Fitting an antibody to a streptococcal SH3 domain

A site built from short strands and loops poses an awkward chemical problem. Its aromatic rings want cover from water, while any charged group or backbone amide buried alongside them needs a polar partner. This run set an antibody Fv against such a site on an SH3 domain-containing protein from Streptococcus. All structures and binding effects here were model predictions, and experiments might show something different.

Target sequence: MQNIPEQGSYTFNEVVEVKNEPKMSAPTEFTFEKGFKLGYYDKVLEADNYQWISYVSYGGLRRYVLIN

Starting antibody: VH: QVQLQQSGAEVKKPGESLKISCKGSGYSFTDYWIGWVRQMPGKGLEWMGIIFPGESVTRYSPSFQGQVTISADKSISTAYMQWSSLKASDTAMYYCARGIPYSGDPGDDSESFYYDIWGQGTMVTVSS VL: DIQMTQSPSTLSASVGDRVTITCRASQSISNGLAWYQQKPGKAPKLLIYQASKLQSGVPSRFSGSESGTEFTLTISSLQPDDFATYYCQQGVFEPLTFGQGTKLEIK

The predicted pose of the binder on its target:
Amino acid sequence: MQNIPEQGSYTFNEVVEVKNEPKMSAPTEFTFEKGFKLGYYDKVLEADNYQWISYVSYGGLRRYVLIN
Amino acid sequence: QVQLQQSGAEVKKPGESLKISCKGSGYSFTDYWIGWVRQMPGKGLEWMGIIFPGESVTRYSPSFQGQVTISADKSISTAYMQWSSLKASDTAMYYCARGIPYSGDPGDDSESFYYDIWGQGTMVTVSS
Amino acid sequence: DIQMTQSPSTLSASVGDRVTITCRASQSISNGLAWYQQKPGKAPKLLIYQASKLQSGVPSRFSGSESGTEFTLTISSLQPDDFATYYCQQGVFEPLTFGQGTKLEIK
Repeated sequence: MQNIPEQGSYTFNEVVEVKNEPKMSAPTEFTFEKGFKLGYYDKVLEADNYQWISYVSYGGLRRYVLIN
Repeated sequence: QVQLQQSGAEVKKPGESLKISCKGSGYSFTDYWIGWVRQMPGKGLEWMGIIFPGESVTRYSPSFQGQVTISADKSISTAYMQWSSLKASDTAMYYCARGIPYSGDPGDDSESFYYDIWGQGTMVTVSS
Repeated sequence: DIQMTQSPSTLSASVGDRVTITCRASQSISNGLAWYQQKPGKAPKLLIYQASKLQSGVPSRFSGSESGTEFTLTISSLQPDDFATYYCQQGVFEPLTFGQGTKLEIK
């Protein structure tokens, strides 16, 4: 598990899946490409034996991204 | 009809506190971001920050971080901006606006953010 | 932060003219640009979103286009109601930013 701030920005080092639930079995809604910088997340949680960051999209949907 | 109704004009002195309001009606208040935009007299538009009332998530422009507080009370469909200590340079028109993301594809990570409904503005005058 | 540079700052034109207002982004924003119209003492009004899509209720004489980082608002035949200040806004990267505005005046 990474020790990261509870909110901030995050740069992904690989293609990552974005989900609407913090579960590995949840559908992938879309992906961020390698090198993408998410400008804002406001939540860090442990769920489904992984670490996730989370943000609210401009459409008002809570998104979850696996960071491990 | 969708509306944002802002509180009335304010005349204040430096050092005073102020809280102005923006009441949404005709839509699901907790499902949309509300943004705040400053326009100093004779000047352009400046983005101050946004709030998602459904989860009380706020984000600020770096230029305004720590200068103002954006909040909401979803039980009365109202967003707020407040200053703890006004300065003469805070003299401006303040707009609230409802944010709409426009994505042509649900899987598109290039969401962009626009304001489709604007409040009428609140004029704040700060003079000694 | 993304700078949005509008040109011209002021434009004088006559009813019936075709006018073009330009906005340049300091880096790529894809099609993430909106155009607003503002009349004195009034709130801004959304005209164009996603660079080229016309907001509901906006007259068809307004159009938007893009080429790279340069965005253009065109009014095909200027009407008296169109004399106003116009702003572009990028909506892709926070802080969201506006151009400095273009005042369209009667000649």

Residues are numbered sequentially along each chain. A script chose the mutations, and each mutant was compared with the reference, the best design up to that point.

1. The first mutant combined heavy-chain p.Asp109Ile and p.Phe113Ser with light-chain p.Glu94Val. Asp109 had grazed target Phe30, Thr31 and Phe32, while Phe113 and Glu94 lay against target Tyr58, Glu94 also hydrogen-bonding to it. With these mutations, the antibody was expected to bind much less tightly. No reliable pose emerged, though stripping both cover and a polar partner from that tyrosine was a plausible cause.

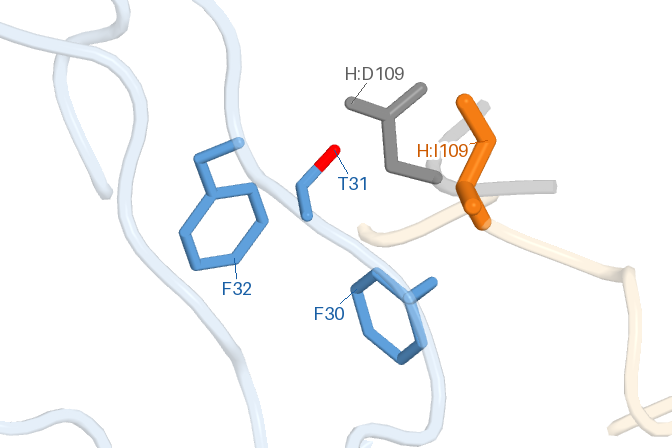
Heavy-chain p.Asp109Ile, with the old side chain in gray, the new one in orange and target Phe30, Thr31 and Phe32 in blue. Only one of the repeated predictions is pictured each time, with dashes for its possible hydrogen bonds; the text counts only contacts that most of the models share.

2. Heavy-chain p.Asp31Ser, p.Trp33Arg and p.Ile50Val came with light-chain p.Leu96Ala. Trp33 had rested on target Val56 and Tyr58 and hydrogen-bonded to the backbone of target Ser57. Asp31 brushed target Gly59, and Ile50 and Leu96 brushed target Tyr58. The set was expected to weaken binding greatly. Its placement was uncertain, but a flexible, charged arginine was probably a poor substitute for a flat indole.

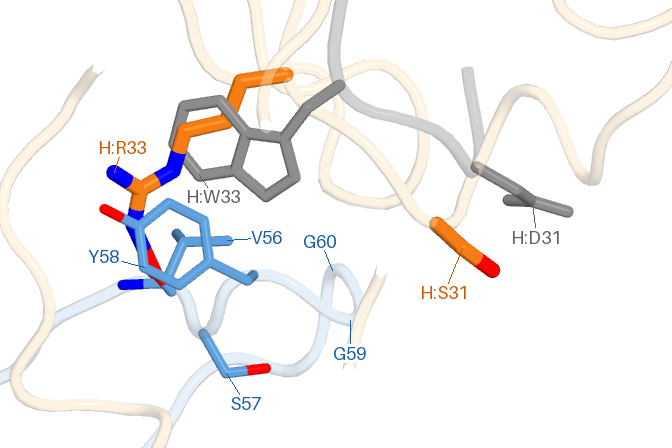
Heavy-chain p.Trp33Arg and p.Asp31Ser with target Val56, Ser57, Tyr58, Gly59 and Gly60.

3. Next came heavy-chain p.Glu55Gln, p.Gly107Met and p.Asp109Leu, plus light-chain p.Gly91Phe. Glu55 had formed a salt bridge with target Arg62, whereas Gly107 and Asp109 skimmed the area around target Phe30, and Gly91 skimmed target Tyr58. This mutant showed far poorer predicted binding and could not be placed with confidence. Neutralizing the glutamate may have hurt, as may crowding the loops with bulky replacements for glycine.

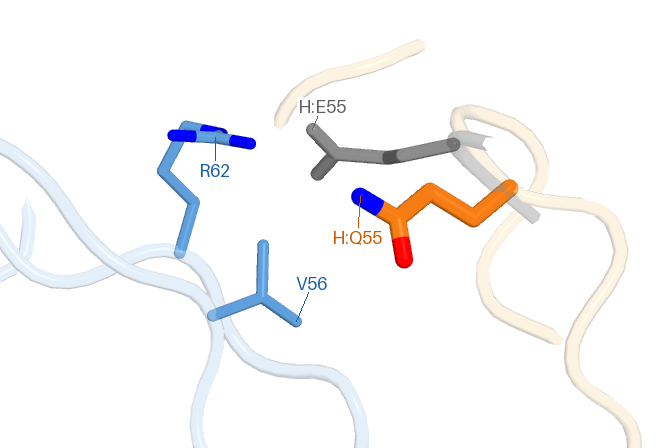
Heavy-chain p.Glu55Gln with target Val56 and Arg62.

4. This mutant carried heavy-chain p.Trp33Phe, p.Gly107Tyr, p.Glu111Ser and p.Phe113Gly. Trp33, Glu111 and Phe113 had surrounded target Tyr58, with Glu111 bonding to its backbone, and Gly107 lay at the edge of target Phe30. It was predicted to be a much weaker binder than the reference. No trustworthy complex was available to explain why, although phenylalanine lacks tryptophan's hydrogen-bond donor and glycine offers no side chain to cover a ring.

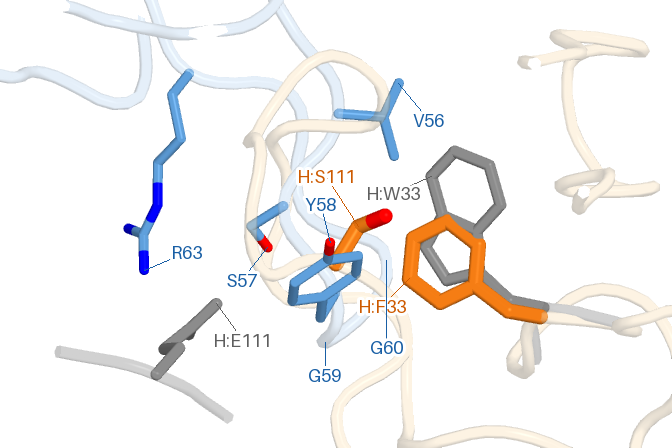
Heavy-chain p.Trp33Phe and p.Glu111Ser, overlaid on the reference pose, with target Val56 to Gly60 and Arg63.

5. Heavy-chain p.Phe52Tyr, p.Asp105Ser, p.Glu111Ser and p.Phe113Ile were tried together. Phe52 had sat against target Val56 and Gly60, Glu111 and Phe113 held target Tyr58, and Asp105 had no lasting partner. Next to the reference, the mutant was modelled to bind far worse. The pose shifted: Tyr52 kept only target Gly60, Ile113 still met target Tyr58, and Ser111 hardly reached it. Heavy-chain Trp33 lost its bond to the target Ser57 backbone. Gains elsewhere, including a bond from heavy-chain Asp109 to target Tyr55, apparently could not offset the lost backbone bonds.

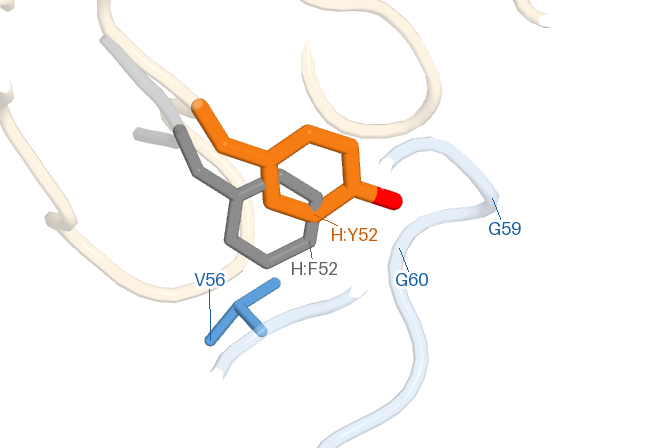
Heavy-chain p.Phe52Tyr with target Val56, Gly59 and Gly60.

6. Heavy-chain p.Phe52Tyr returned with p.Ser112Leu and p.Phe113Pro. Phe52 had covered target Val56 and Gly60, Phe113 met target Tyr58, and Ser112 made no regular contact. With this trio, the antibody was expected to bind far less tightly. The pose was unresolved, but proline restricts the backbone and may have distorted the third heavy-chain loop, CDR-H3.

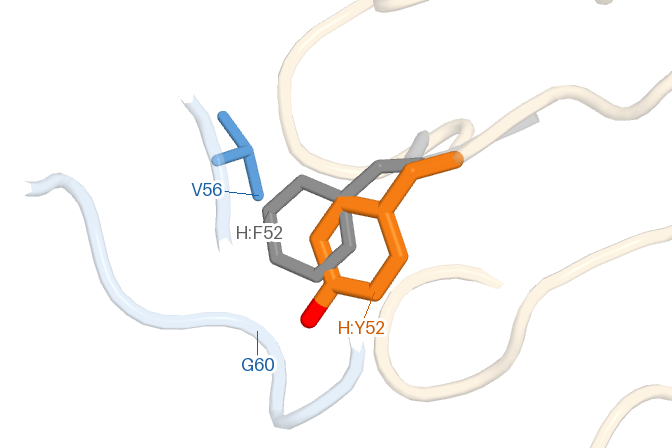
Heavy-chain p.Phe52Tyr with target Val56 and Gly60.

7. Heavy-chain p.Glu55Leu and p.Asp109Tyr joined light-chain p.Leu96Thr. Glu55 had paired with target Arg62, while Asp109 lightly met target Phe30 to Phe32, and Leu96 lightly met target Tyr58. The combination was expected to weaken binding sharply, and gave no dependable pose. As in mutant 3, the charge facing the arginine was gone, but both mutants also replaced Asp109, so the cause stayed open.

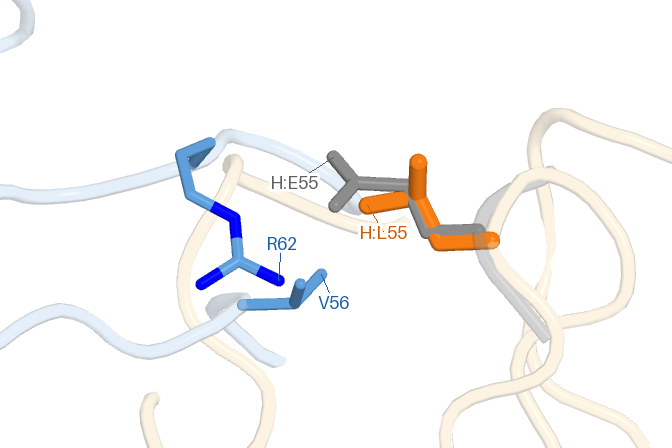
Heavy-chain p.Glu55Leu, overlaid on the reference pose, with target Val56 and Arg62.

8. Here heavy-chain p.Phe52Tyr accompanied p.Asp105Lys, p.Asp108Ser and p.Phe113Leu. Phe52 had contacted target Val56 and Gly60, Phe113 contacted target Tyr58, and neither aspartate had a steady partner. The mutant showed better predicted binding and became the reference, carrying all four mutations forward. Tyr52 and Leu113 preserved the old contacts, Lys105 and Ser108 made no lasting ones, and heavy-chain Arg59 gained a hydrogen bond to the target Val56 backbone. A less negative loop may have suited this acidic target, though no mutation was isolated. Tyr52 was evidently tolerable, pointing to its companions in mutants 5 and 6.

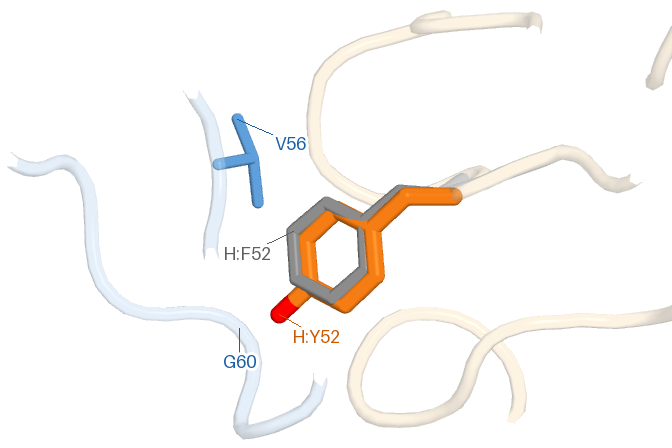
Heavy-chain p.Phe52Tyr with target Val56 and Gly60.

9. Heavy-chain p.Glu111Asn and p.Leu113Val were paired with light-chain p.Glu94Thr. All three original residues had touched target Tyr58, and both glutamates hydrogen-bonded to it. Glu111 also formed a salt bridge with target Arg63, and Glu94 leaned on target Tyr40. The mutant was predicted to be a far weaker binder than the reference. No convincing pose was found, perhaps because the shorter side chains could not reach those partners.

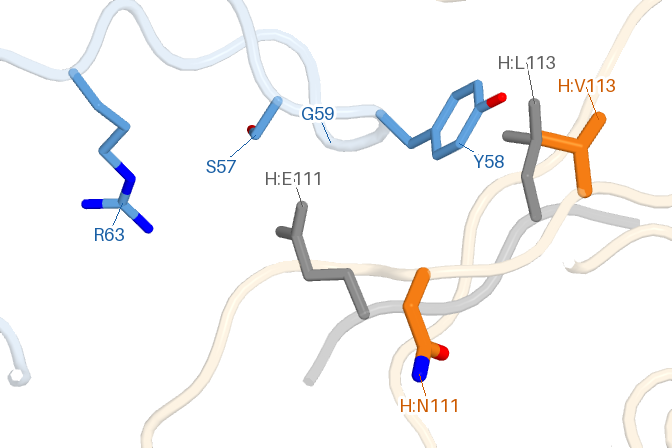
Heavy-chain p.Glu111Asn and p.Leu113Val with target Ser57, Tyr58, Gly59 and Arg63.

10. The mutations here were heavy-chain p.Tyr52Gly, p.Pro101Gly and p.Leu113Thr. Tyr52 had lain over target Val56 and Gly60, Pro101 against target Tyr58 and Gly59, and Leu113 beside target Tyr58. Compared with the reference, the mutant was computed to bind much worse. Its position was uncertain, but two new glycines probably removed contact surface and loosened the loops.

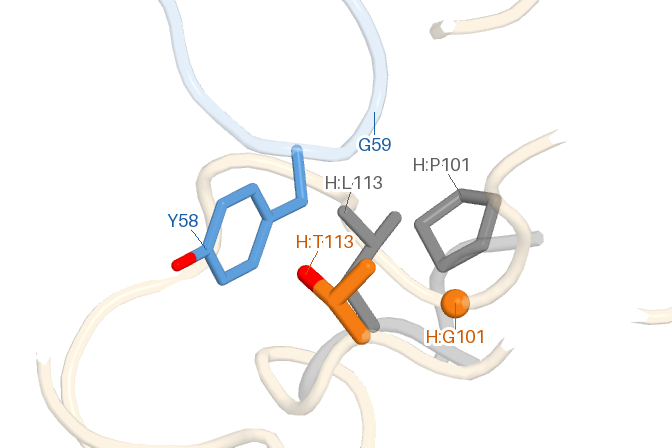
Heavy-chain p.Pro101Gly and p.Leu113Thr, overlaid on the reference pose, with target Tyr58 and Gly59.

11. Heavy-chain p.Arg59Met, p.Glu111Phe and p.Leu113Phe followed. Arg59 had met target Tyr40 and the target Val56 backbone, Glu111 engaged target Tyr58 and Arg63, and Leu113 flanked target Tyr58. With these changes, the antibody was expected to bind much less tightly, and no pose was secure. Phe113 had been accommodated in the starting design, so the loss of polar groups at the other two positions seemed the likelier cause.

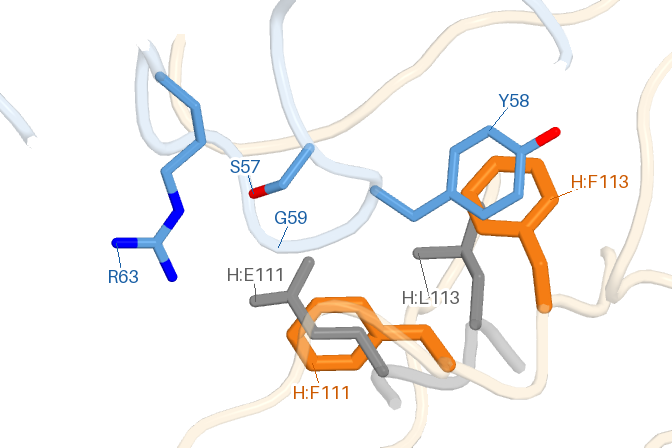
Heavy-chain p.Glu111Phe and p.Leu113Phe with target Ser57, Tyr58, Gly59 and Arg63.

12. This mutant brought in heavy-chain p.Arg59Tyr, p.Pro101Val and p.Leu113Trp. Arg59 had touched target Tyr40 and bonded to the target Val56 backbone, Pro101 touched target Tyr58 and Gly59, and Leu113 adjoined target Tyr58. The mutations were expected to weaken binding substantially. The complex could not be modelled reliably, though tryptophan may have been too large, or the proline's stiffness may have mattered.

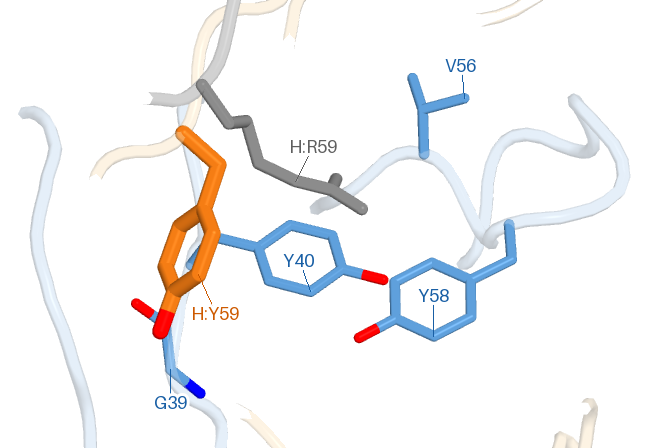
Heavy-chain p.Arg59Tyr with target Gly39, Tyr40, Val56 and Tyr58.

13. Heavy-chain p.Ser103Gly and p.Leu113Gly came with light-chain p.Glu94Thr. Ser103 had no consistent contact, Leu113 sat against target Tyr58, and Glu94 bonded to that tyrosine while touching target Tyr40. The mutant showed much poorer predicted binding, with no credible placement. Like mutants 1 and 9, it shortened heavy-chain 113 and light-chain 94 together, plausibly leaving target Tyr58 exposed.

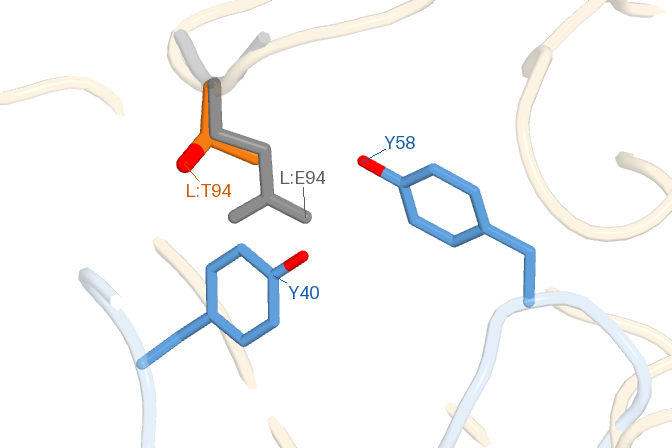
Light-chain p.Glu94Thr, overlaid on the reference pose, with target Tyr40 and Tyr58.

14. Heavy-chain p.Tyr102Asn, p.Tyr114Phe and p.Tyr115Phe replaced three tyrosines that had no steady contact with the target. The mutant was predicted to be a far stronger binder than the reference and took its place, with all three mutations retained. The pose shifted, and the Asn102 backbone hydrogen-bonded to the backbones of target Tyr58 and Gly59. Heavy-chain Ser103 gained bonds to target Ser57 and the Gly59 backbone, and heavy-chain Lys105 reached target Phe30. Heavy-chain Trp33 and Pro101 gave up some contacts around target Ser57 and Tyr58. Asparagine readily adopts turn conformations and may have let CDR-H3 settle onto the target, though the two phenylalanines, still without steady contacts, could have helped indirectly.

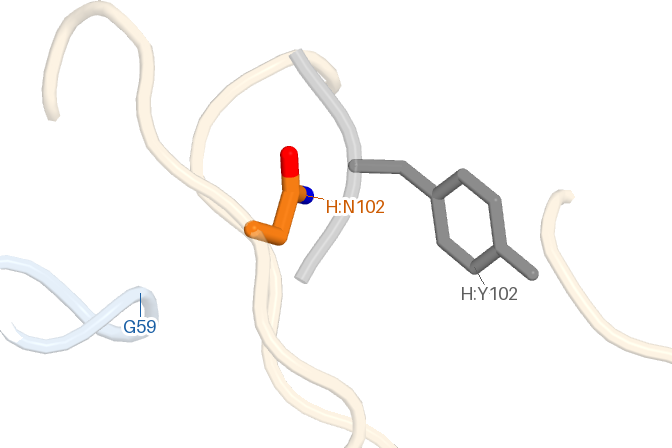
Heavy-chain p.Tyr102Asn with target Gly59.

15. Heavy-chain p.Arg59Ser and p.Lys105Tyr were combined with light-chain p.Gly91Asn. Lys105 had stretched across target Phe30 and Phe32, bonded to the target Thr31 backbone and formed a salt bridge with target Glu33. Arg59 met target Tyr40, and Gly91 grazed target Tyr58. Next to the reference, the mutant was modelled to bind far worse. In a shifted pose, Ser59 and Asn91 kept similar contacts, but Tyr105 had no stable partner. Heavy-chain Asn102 and Ser103 lost their bonds to target Gly59, despite gains elsewhere. Lysine's hydrocarbon stem and charged tip had probably anchored the loop in this pose.

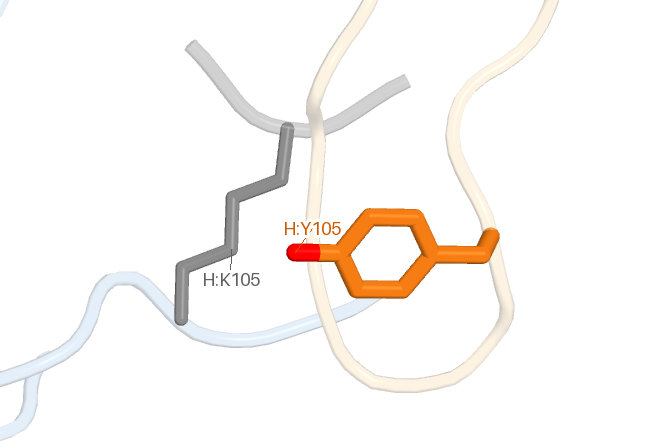
Heavy-chain p.Lys105Tyr, with the reference overlaid on the new pose and no target residue near enough to draw.

16. Heavy-chain p.Arg59Tyr reappeared with p.Ser103Pro and p.Gly104Lys. Arg59 had rested on target Tyr40, Ser103 bonded to target Ser57 and Gly59, and the Gly104 backbone bonded to target Arg63. With these mutations, the antibody was expected to bind far less tightly. Tyr59 kept the old contact and bonded to the target Val56 backbone, and Lys104 reached target Phe30. However, the pose moved, Pro103 made no lasting contact, and heavy-chain Lys105 lost target Phe30 and Thr31. Proline has neither a hydroxyl nor a backbone NH, so it plausibly broke the loop's hydrogen-bond network.

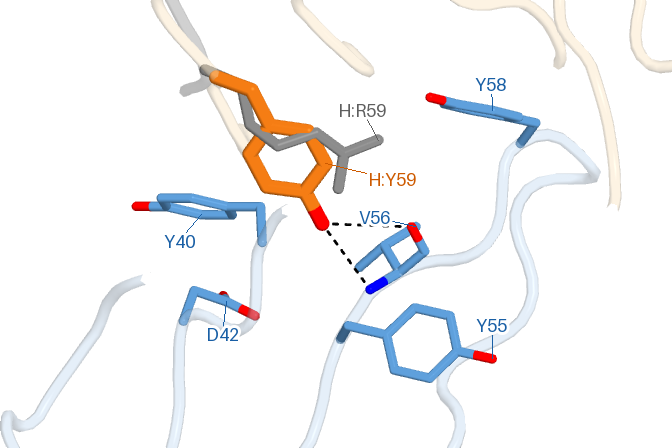
Heavy-chain p.Arg59Tyr with target Tyr40, Asp42, Tyr55, Val56 and Tyr58.

17. This mutant carried heavy-chain p.Ile50Met, p.Asn102Thr and p.Ser112Asn. Ile50 and Ser112 had only brushed target Tyr58, while Asn102 made backbone bonds with target Tyr58 and Gly59. The set was expected to weaken binding greatly. The pose shifted, with Met50 pressing against target Tyr58 and Asn112 still only brushing it. Thr102 lost steady contact, heavy-chain Ser103 lost its bonds, and heavy-chain Lys105 left target Phe30. Branched threonine, like the original tyrosine, may have disfavored the turn that asparagine allowed.

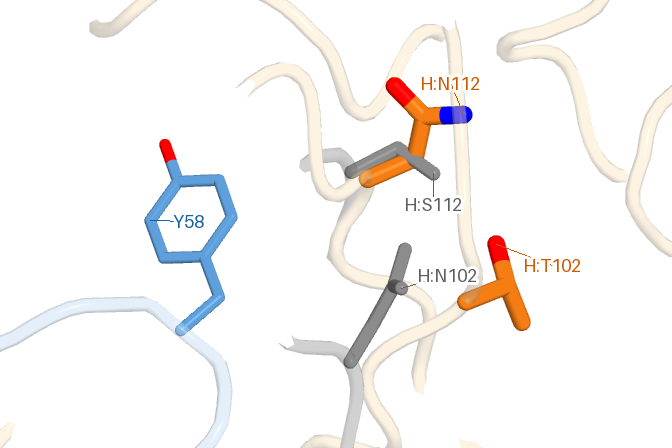
Heavy-chain p.Asn102Thr and p.Ser112Asn with target Tyr58, the reference overlaid on the new pose.

Mutant 14 was the best design overall, with a confidently modelled interface and far better predicted binding than the start. It carried heavy-chain p.Phe52Tyr, p.Tyr102Asn, p.Asp105Lys, p.Asp108Ser, p.Phe113Leu, p.Tyr114Phe and p.Tyr115Phe, with the light chain unchanged.

Final antibody: VH: QVQLQQSGAEVKKPGESLKISCKGSGYSFTDYWIGWVRQMPGKGLEWMGIIYPGESVTRYSPSFQGQVTISADKSISTAYMQWSSLKASDTAMYYCARGIPNSGKPGSDSESLFFDIWGQGTMVTVSS VL: DIQMTQSPSTLSASVGDRVTITCRASQSISNGLAWYQQKPGKAPKLLIYQASKLQSGVPSRFSGSESGTEFTLTISSLQPDDFATYYCQQGVFEPLTFGQGTKLEIK

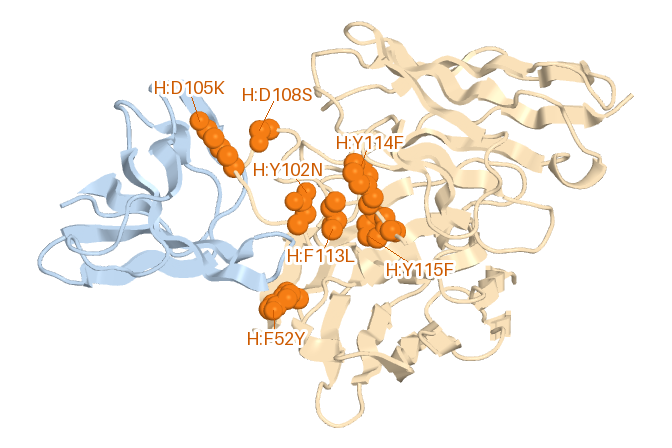
The final complex, with the target in pale blue, the antibody in pale orange and side chains that differ from the start as orange spheres.

Every mutant changed several residues, so preferences at single positions remained inferences. The predictions favored a binder that enclosed target Tyr58 with heavy-chain Trp33, a medium-sized hydrophobic residue such as Leu113, and two long hydrogen-bonding glutamates, heavy-chain Glu111 and light-chain Glu94. Around that core, they favored an aromatic ring at heavy-chain 52 over target Val56 and Gly60, and an acid at heavy-chain 55 facing target Arg62. Heavy-chain Val57 and Arg59 completed this side against target Asp42 and Tyr40.

They also favored a compact, polar heavy-chain Asn102, Ser103 and Gly104 that could hydrogen-bond to target Ser57, Tyr58, Gly59 and Arg63. Beyond it, heavy-chain Lys105 reached across target Phe30 and Phe32 to Glu33, and heavy-chain Pro106 nestled among target Phe30, Phe32, Leu38 and Tyr55. The predictions argued against shortening the glutamates around target Tyr58, removing the charges facing target Arg62 and Glu33, or putting branched, rigid or bulky residues into heavy-chain positions 102 to 104.